The target was the transcriptional regulator WhiB, from Actinomycetota.

Target sequence: MTSSSLVLNVSTEPVQNDDWRRVASCRDTDPDLFFPVGTTGPAIEQIESAKAVCRTCEAQVPCLEFALSTNQDSGIWGGTSEEERRKLRRQWLARRRAQAAS

Starting minibinder sequence: SLNREIVEFVRRFFVAFLKKSAREMAGLSDEEQRRKAREILEMIKRNFPPPGESLSNEDIKEQVREVLPLMSGSDRRMVEKFLRLVEELQ

Structure prediction before any mutation:
Amino acid sequence: MTSSSLVLNVSTEPVQNDDWRRVASCRDTDPDLFFPVGTTGPAIEQIESAKAVCRTCEAQVPCLEFALSTNQDSGIWGGTSEEERRKLRRQWLARRRAQAAS
Amino acid sequence: SLNREIVEFVRRFFVAFLKKSAREMAGLSDEEQRRKAREILEMIKRNFPPPGESLSNEDIKEQVREVLPLMSGSDRRMVEKFLRLVEELQ
């Protein structure tokens, strides 16, 4: 019988005390806020509301770094919309390719 | 308790991801839904396993089935359809 975890994206190693998730403001917010559907109509207000939560979040920077390094394609992460993060991800990849070529 | 806090965080966001995915699928034709289901499956495999681990399609289906009771209405029906589409990919 496999020992497949019931919880995704959790290491079998002990979580470090400085894990950004421990201080993230979205822990106290409805997580659906950070997963808008679309970019028009009601989604505009939802995206802005999610960004407002992220703007005051102590974990904003490590959250965004996590999202870029793990290529989180969906949702608001570190105060960035999906569209904004696609642009940031392209820049991030280009820098990595340039460094690998050297 | 520290691990429990992180596990709960990830579980809540996994459920939110599935609900968003279901709503995106609901607006698509059957052919487009099959394509979207493949994309969703690949996003889960890429972004959700623990570091250094991989999840089989069966592991993913089990995780999705476990959270399915937390959903209702059209979200639940579409996630059930996602599960059927994943079975077809095998």

All structures and binding effects described here were predicted by computation, and none was measured.

The first candidate, A16G/P50W, was about as likely to bind, by the model, as the starting design, which remained the template for further changes. In the binder's first helix, A16 had rested against target P31, D32 and F35, whereas glycine, lacking the methyl group, only grazed D32 and F35. The binder's loop residue P50 had brushed target N9 and V10, and tryptophan found no lasting partner. Binder F48 also lost its hold on target L8 and N9, at no evident net cost.

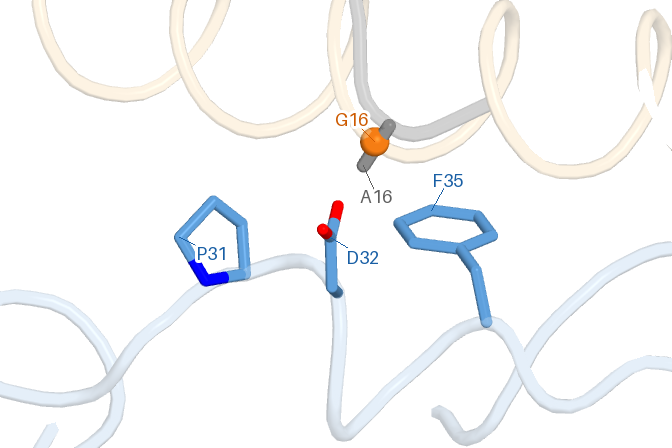
A16G beside target P31, D32 and F35, with the old side chain in gray, the new one in orange and target residues in blue. Throughout, dashed lines are the polar contacts of just the one model drawn; the description keeps to bonds found in a majority of the models.

A16E/E24S, both in the first helix, was strongly disfavored by the calculation. The binder could no longer be placed reliably, so only the old contacts offered clues. Binder E24 had merely skimmed target V37, while A16 had sat against target P31, D32 and F35. A glutamate there would plausibly crowd the site and bring a negative charge close to D32, although the two changes were not separated.

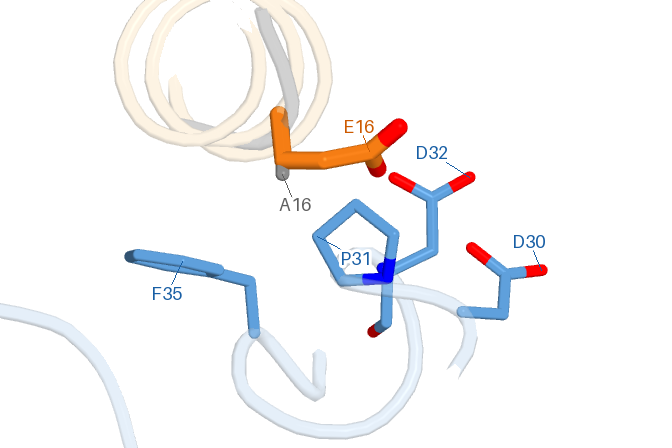
A16E, laid onto the template's pose, with target D30, P31, D32 and F35.

With F9Y/R12Q, predicted affinity was essentially unchanged. Binder F9, in the first helix, had lain against target W20, R21, C26 and R27, and tyrosine retained C26 and R27. One turn along, binder R12 had hydrogen-bonded to the backbone of target R27 and T29 and leaned on P31, while glutamine kept just a light touch on P31. New packing of binder L55 and Q63 against target V7 may have offset these losses.

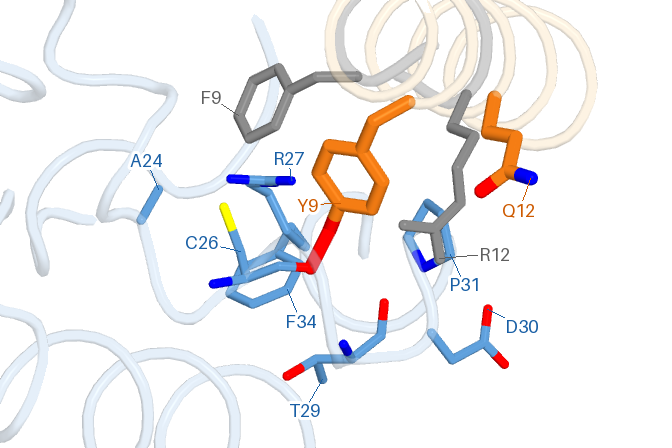
F9Y/R12Q among target residues including C26, R27, T29 and P31.

The calculation neither favored nor disfavored N3R/R23M. Near the start of the first helix, binder N3 had formed a hydrogen bond to the backbone of target V15, which arginine did not replace. Farther along, methionine met target V37 just as binder R23 had, suggesting that this contact relied on the hydrocarbon part of the side chain more than on its charge. The binder shifted on the target, and its F14 and F48 came away from target L8.

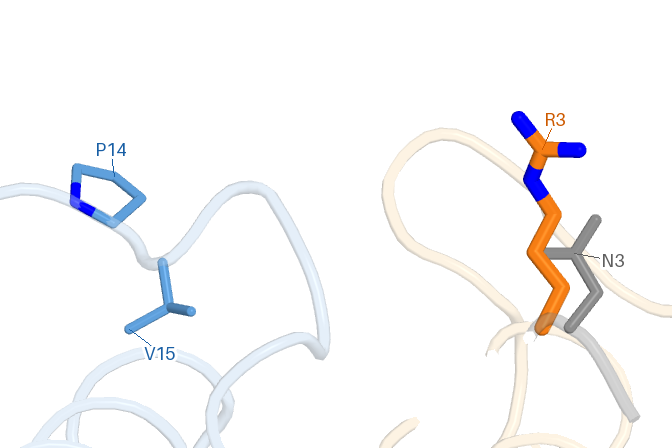
N3R near target P14 and V15.

Candidate I6W/F9D was inferior to the template by the score. Binder I6 had contacted target V15 and R21 from the first helix, and the larger tryptophan kept only R21. Aspartate at binder position 9 formed a salt bridge with target R27 but gave up the ring's contacts with W20, R21 and C26. A new charge pair was probably a poor exchange for broad aromatic packing, though the tryptophan may have shared the blame.

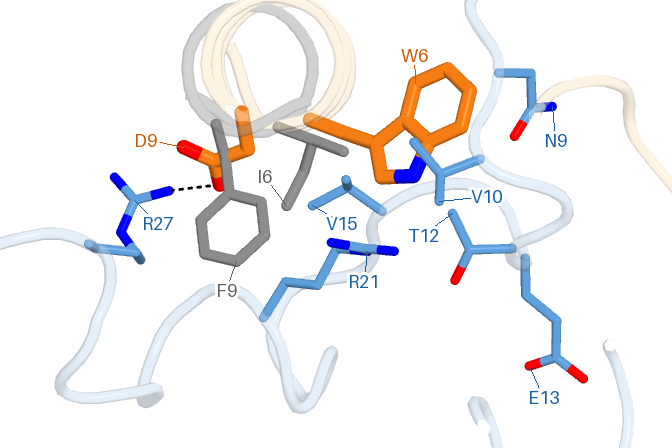
I6W/F9D with target residues including V15, R21 and R27.

E5R/Q63K came out level with the template by the score. In the first helix, binder E5 had formed a salt bridge with target R27, and arginine put a like charge there instead. In the third helix, binder Q63 had touched target L6 and L8 and hydrogen-bonded to the L6 backbone, while lysine made no persistent contact. The pose shifted as well. That two apparently harmful changes were tolerated suggested that neither original interaction was essential.

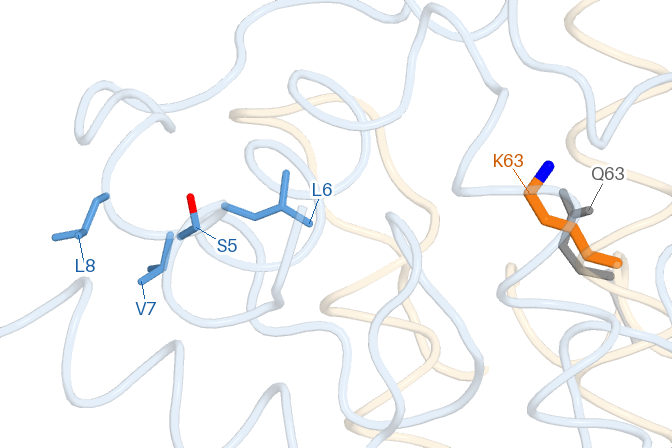
Q63K alongside target S5, L6, V7 and L8.

Predicted affinity was lower for F13H/N47R. Binder F13, midway along the first helix, had nestled among target C26, P31, F34 and F35, and the smaller, more polar histidine reached only F35. In the second helix, arginine preserved the contact of binder N47 with target Q72 and added a hydrogen bond to it. Poorer filling of the hydrophobic patch seemed the likelier cause, but the pair did not isolate it.

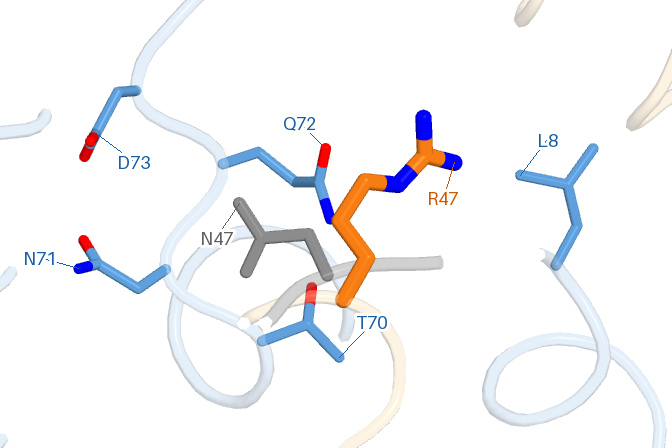
N47R with target L8, T70, N71, Q72 and D73.

A16Y/N47S was far less likely to bind, by the model, and yielded no dependable arrangement of the complex. Tyrosine would have had to fit a large ring where the binder's alanine had met target P31, D32 and F35. Serine shortened the second-helix side chain that had lain against target Q72. Crowding at position 16 would agree with the glutamate result, yet either change could have contributed.

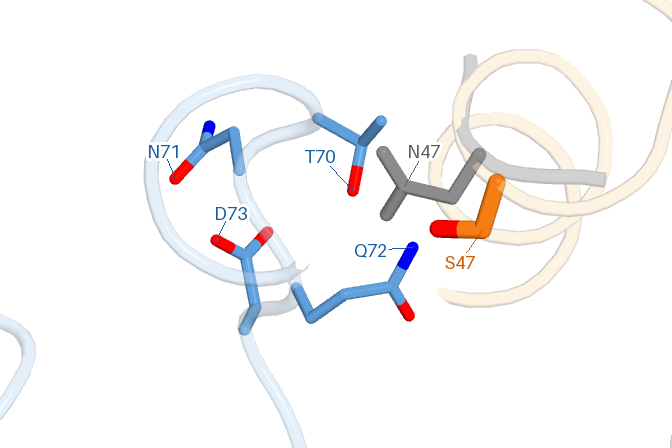
N47S, laid onto the template's pose, near target T70, N71, Q72 and D73.

For A16L/Q63L, predicted affinity was much lower, and the binder's position was again unresolved. Leucine at binder position 63 could not make the glutamine's hydrogen bond to the target L6 backbone, but earlier candidates had lost that bond without penalty. Suspicion therefore fell on position 16. Acidic, aromatic and aliphatic replacements had all accompanied large losses while glycine had not, which pointed to limited room beside target P31 and F35.

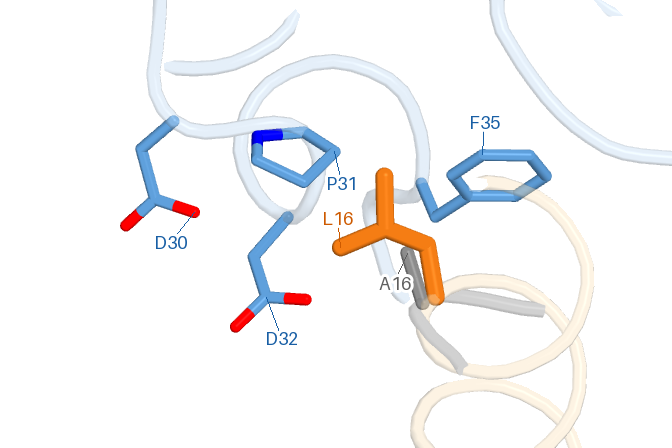
A16L, laid onto the template's pose, against target D30, P31, D32 and F35.

The calculation heavily disfavored F14D/E24L, a pair of first-helix changes for which no trustworthy complex emerged. Binder F14 had been in contact with target L8, and E24 had lain at the fringe of target V37. Because the L8 contact had already proved dispensable, its loss alone was an unconvincing explanation. Putting a charge in place of a hydrophobic ring may have disturbed the binder's own packing, but the contacts could not settle this.

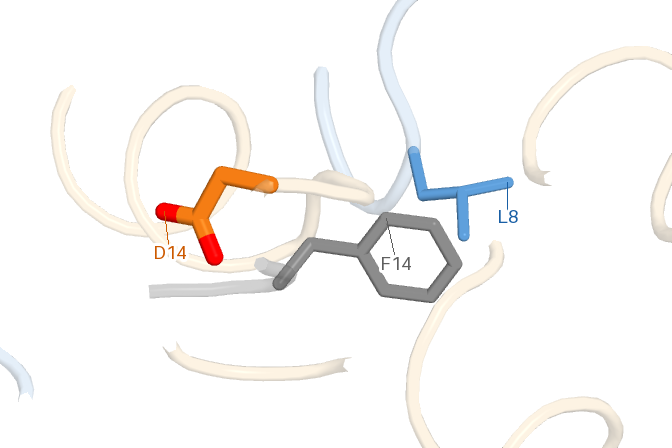
F14D, laid onto the template's pose, next to target L8.

V10H/M78Q was favored by the calculation and became the new template. In the first helix, the binder's V10 had touched the target's V10. Histidine instead reached target L8, N9, R21 and F66 and hydrogen-bonded to R21, its ring offering both a flat packing surface and polar nitrogens. Binder E5 switched its salt bridge from target R27 to R22, and binder R12 gained a bond to the target C26 backbone. Position 78, in the fourth helix, had no stable target contact before or after, so histidine was the more plausible contributor, though it was not tested alone.

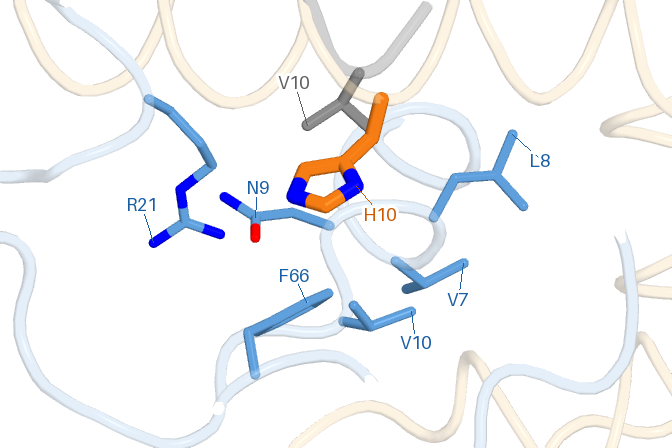
V10H surrounded by target V7, L8, N9, V10, R21 and F66.

Built on that template, M43A/P49I had higher predicted affinity and was carried forward in turn. Binder M43, in the second helix, had leaned on target D73, and alanine gave up that contact. Neither proline nor isoleucine at loop position 49 engaged the target steadily. Nearby, binder N47 gained a hydrogen bond to the backbone of target S74, while binder F48 left target L8. The changed residues' own contacts did not explain the gain; a smaller side chain or a freer loop may have helped N47 settle.

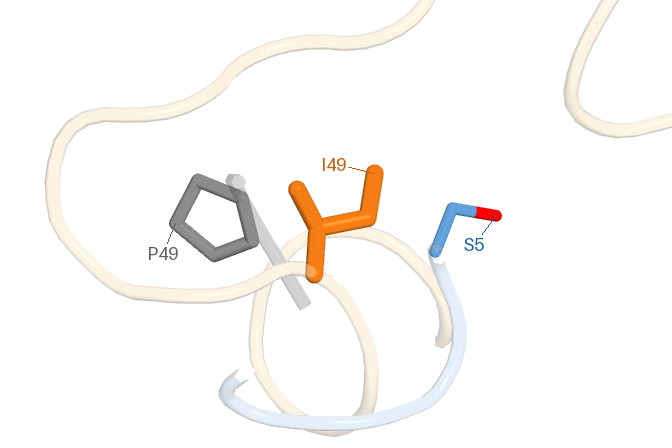
P49I shown with target S5.

S21A/R23K left the modelled likelihood of binding about where it was, and the template was kept. Binder position 21, in the first helix, had no regular partner on the target as either serine or alanine. Lysine at position 23 lay against target V37, as arginine and methionine had done. All three have a long hydrocarbon stretch, which was probably all that this contact required.

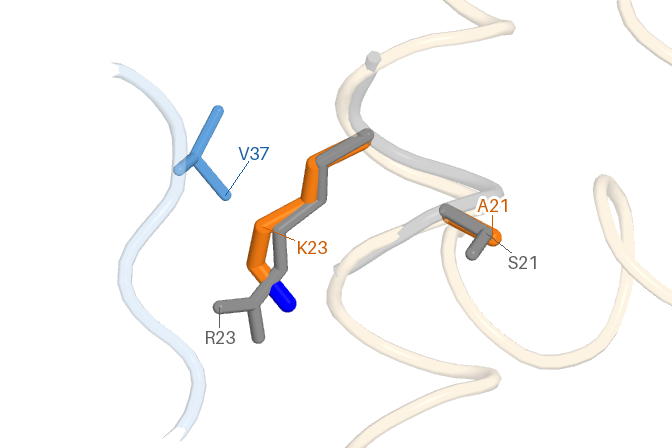
S21A/R23K in the vicinity of target V37.

By the model, E5Y/D59F was less likely to bind. Tyrosine at binder position 5 traded the salt bridge with target R22 for packing against R21 and R22 and a hydrogen bond to the R21 backbone. In the third helix, D59 had no sustained target contact in this template, and neither did phenylalanine. The contacts gave no clear explanation, especially as E5R had been tolerated earlier. The salt bridge may have mattered more with its new partner, or phenylalanine may have suited the binder's surface poorly.

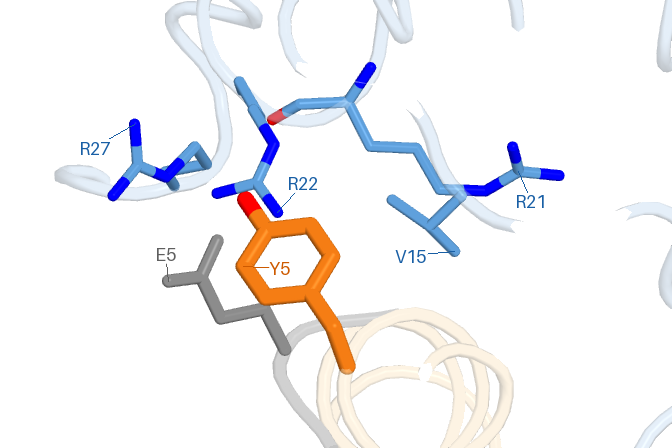
E5Y beside target V15, R21, R22 and R27.

The loop changes I49L/E53M made no appreciable difference to predicted affinity and were not retained. Neither binder I49 nor E53 had held on to the target, whereas both leucine and methionine reached target V7. Hydrophobic side chains are a natural match for valine, but added contact need not add stability. Contacts with this end of the target had come and gone in other neutral candidates, suggesting that it contributed little.

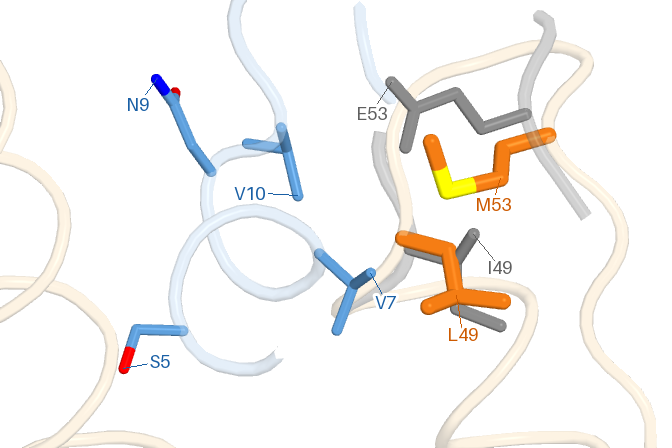
I49L/E53M with target S5, V7, N9 and V10.

N47S/P50W was far inferior by the score. In the template, binder N47 lay against target Q72 and made a network of hydrogen bonds to Q72, D73 and S74; serine bonded only to Q72. Binder P50 had rested on target N9, while tryptophan reached V15 and R21. Elsewhere, binder L2 lost target V15, H10 lost target F66, and R12 lost its bond to target C26, although other contacts formed. Since P50W had been tolerated in an earlier setting, losing the asparagine's amide was a likely cause, but here the tryptophan may also have disrupted its neighbors.

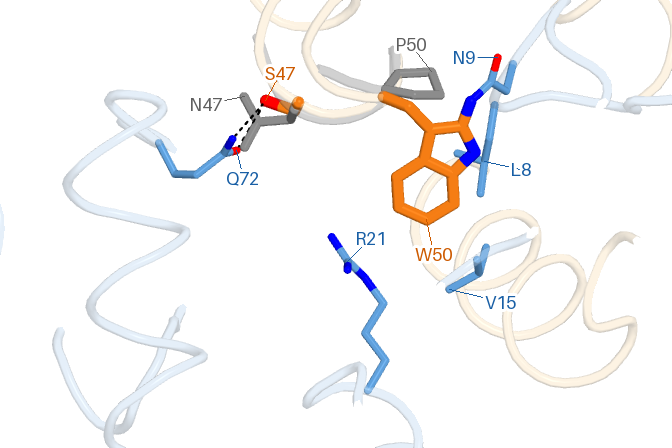
N47S/P50W, with the old binder laid onto the new pose, among target L8, N9, V15, R21 and Q72.

Predicted affinity was sharply lower with the first-helix pair F9D/K20W, and the model could not settle on a placement. Binder K20 had used its whole length, running along target F35, P36 and V37, hydrogen-bonding to S74 and forming a salt bridge with E82. Tryptophan is bulkier and lacks the charge. Aspartate again removed the ring that had met target W20, R21, C26 and R27. The loss exceeded that of the earlier F9D candidate, hinting at a role for K20, though the templates and accompanying changes differed.

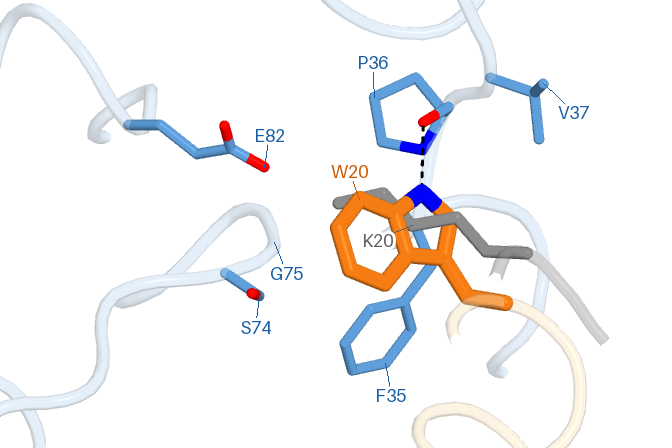
K20W with target F35, P36, V37, S74, G75 and E82.

H10A/F13H was disfavored by the calculation. Alanine at binder position 10 touched target L8 but lost the histidine's hydrogen bond to R21 and its packing against R21 and F66. One helical turn away, histidine at position 13 met target F35 and W77, giving up the phenylalanine's contacts with C26, P31 and F34. Both changes thinned the interface and neither was isolated, but both candidates containing F13H had now fallen behind their templates.

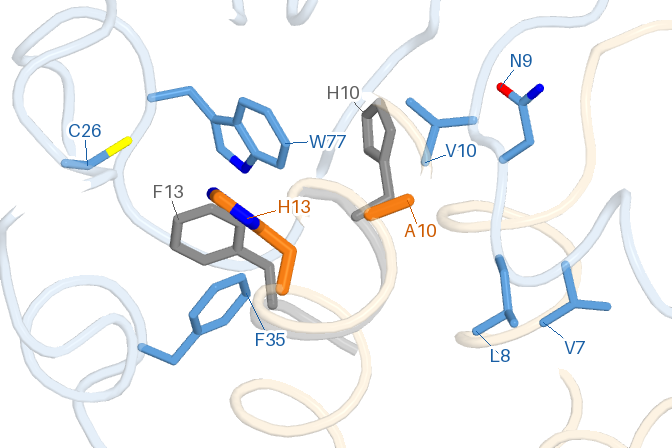
H10A/F13H amid target residues including L8, C26, F35 and W77.

The best design overall carried V10H/M43A/P49I/M78Q, and its predicted affinity was far higher than that of the starting design, with a confidently modelled interface.

Final sequence: SLNREIVEFHRRFFVAFLKKSAREMAGLSDEEQRRKAREILEAIKRNFIPPGESLSNEDIKEQVREVLPLMSGSDRRQVEKFLRLVEELQ

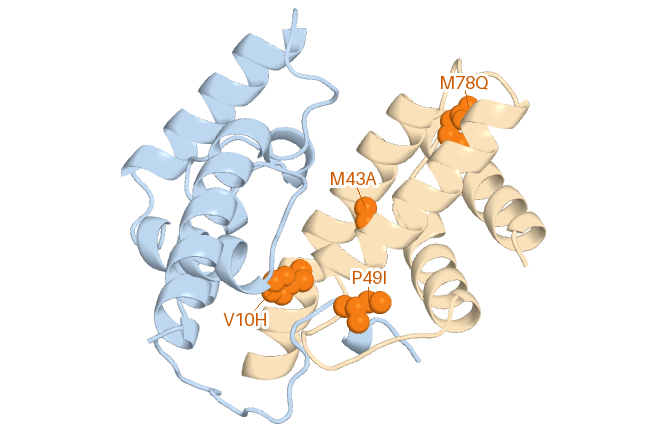
The whole final complex, with the target in pale blue, the binder in pale orange and the side chains that differ from the start as orange spheres.

Taken together, the predictions favored a binder whose first helix carried most of the interface. They favored an aromatic ring at binder position 9 against target C26 and R27, and phenylalanine at 13 among target C26, P31, F34 and F35. Histidine at 10 appeared to suit target R21 and F66, position 16 seemed to need a very small residue, and lysine at 20 combined packing along target F35 to V37 with a salt bridge to target E82. From the second helix, the preferred design presented asparagine at 47 to the target's Q72 to S74 loop. Position 23 accepted several long side chains, and extra contact with target V7 brought no predicted benefit in itself.

The predictions argued against anything larger than alanine at binder position 16, aspartate at 9 or 14, histidine at 13, tryptophan at 20 and serine at 47. Because every candidate carried two changes, each of these single-position preferences remained an inference, best supported where a pattern recurred, as it did for size at position 16.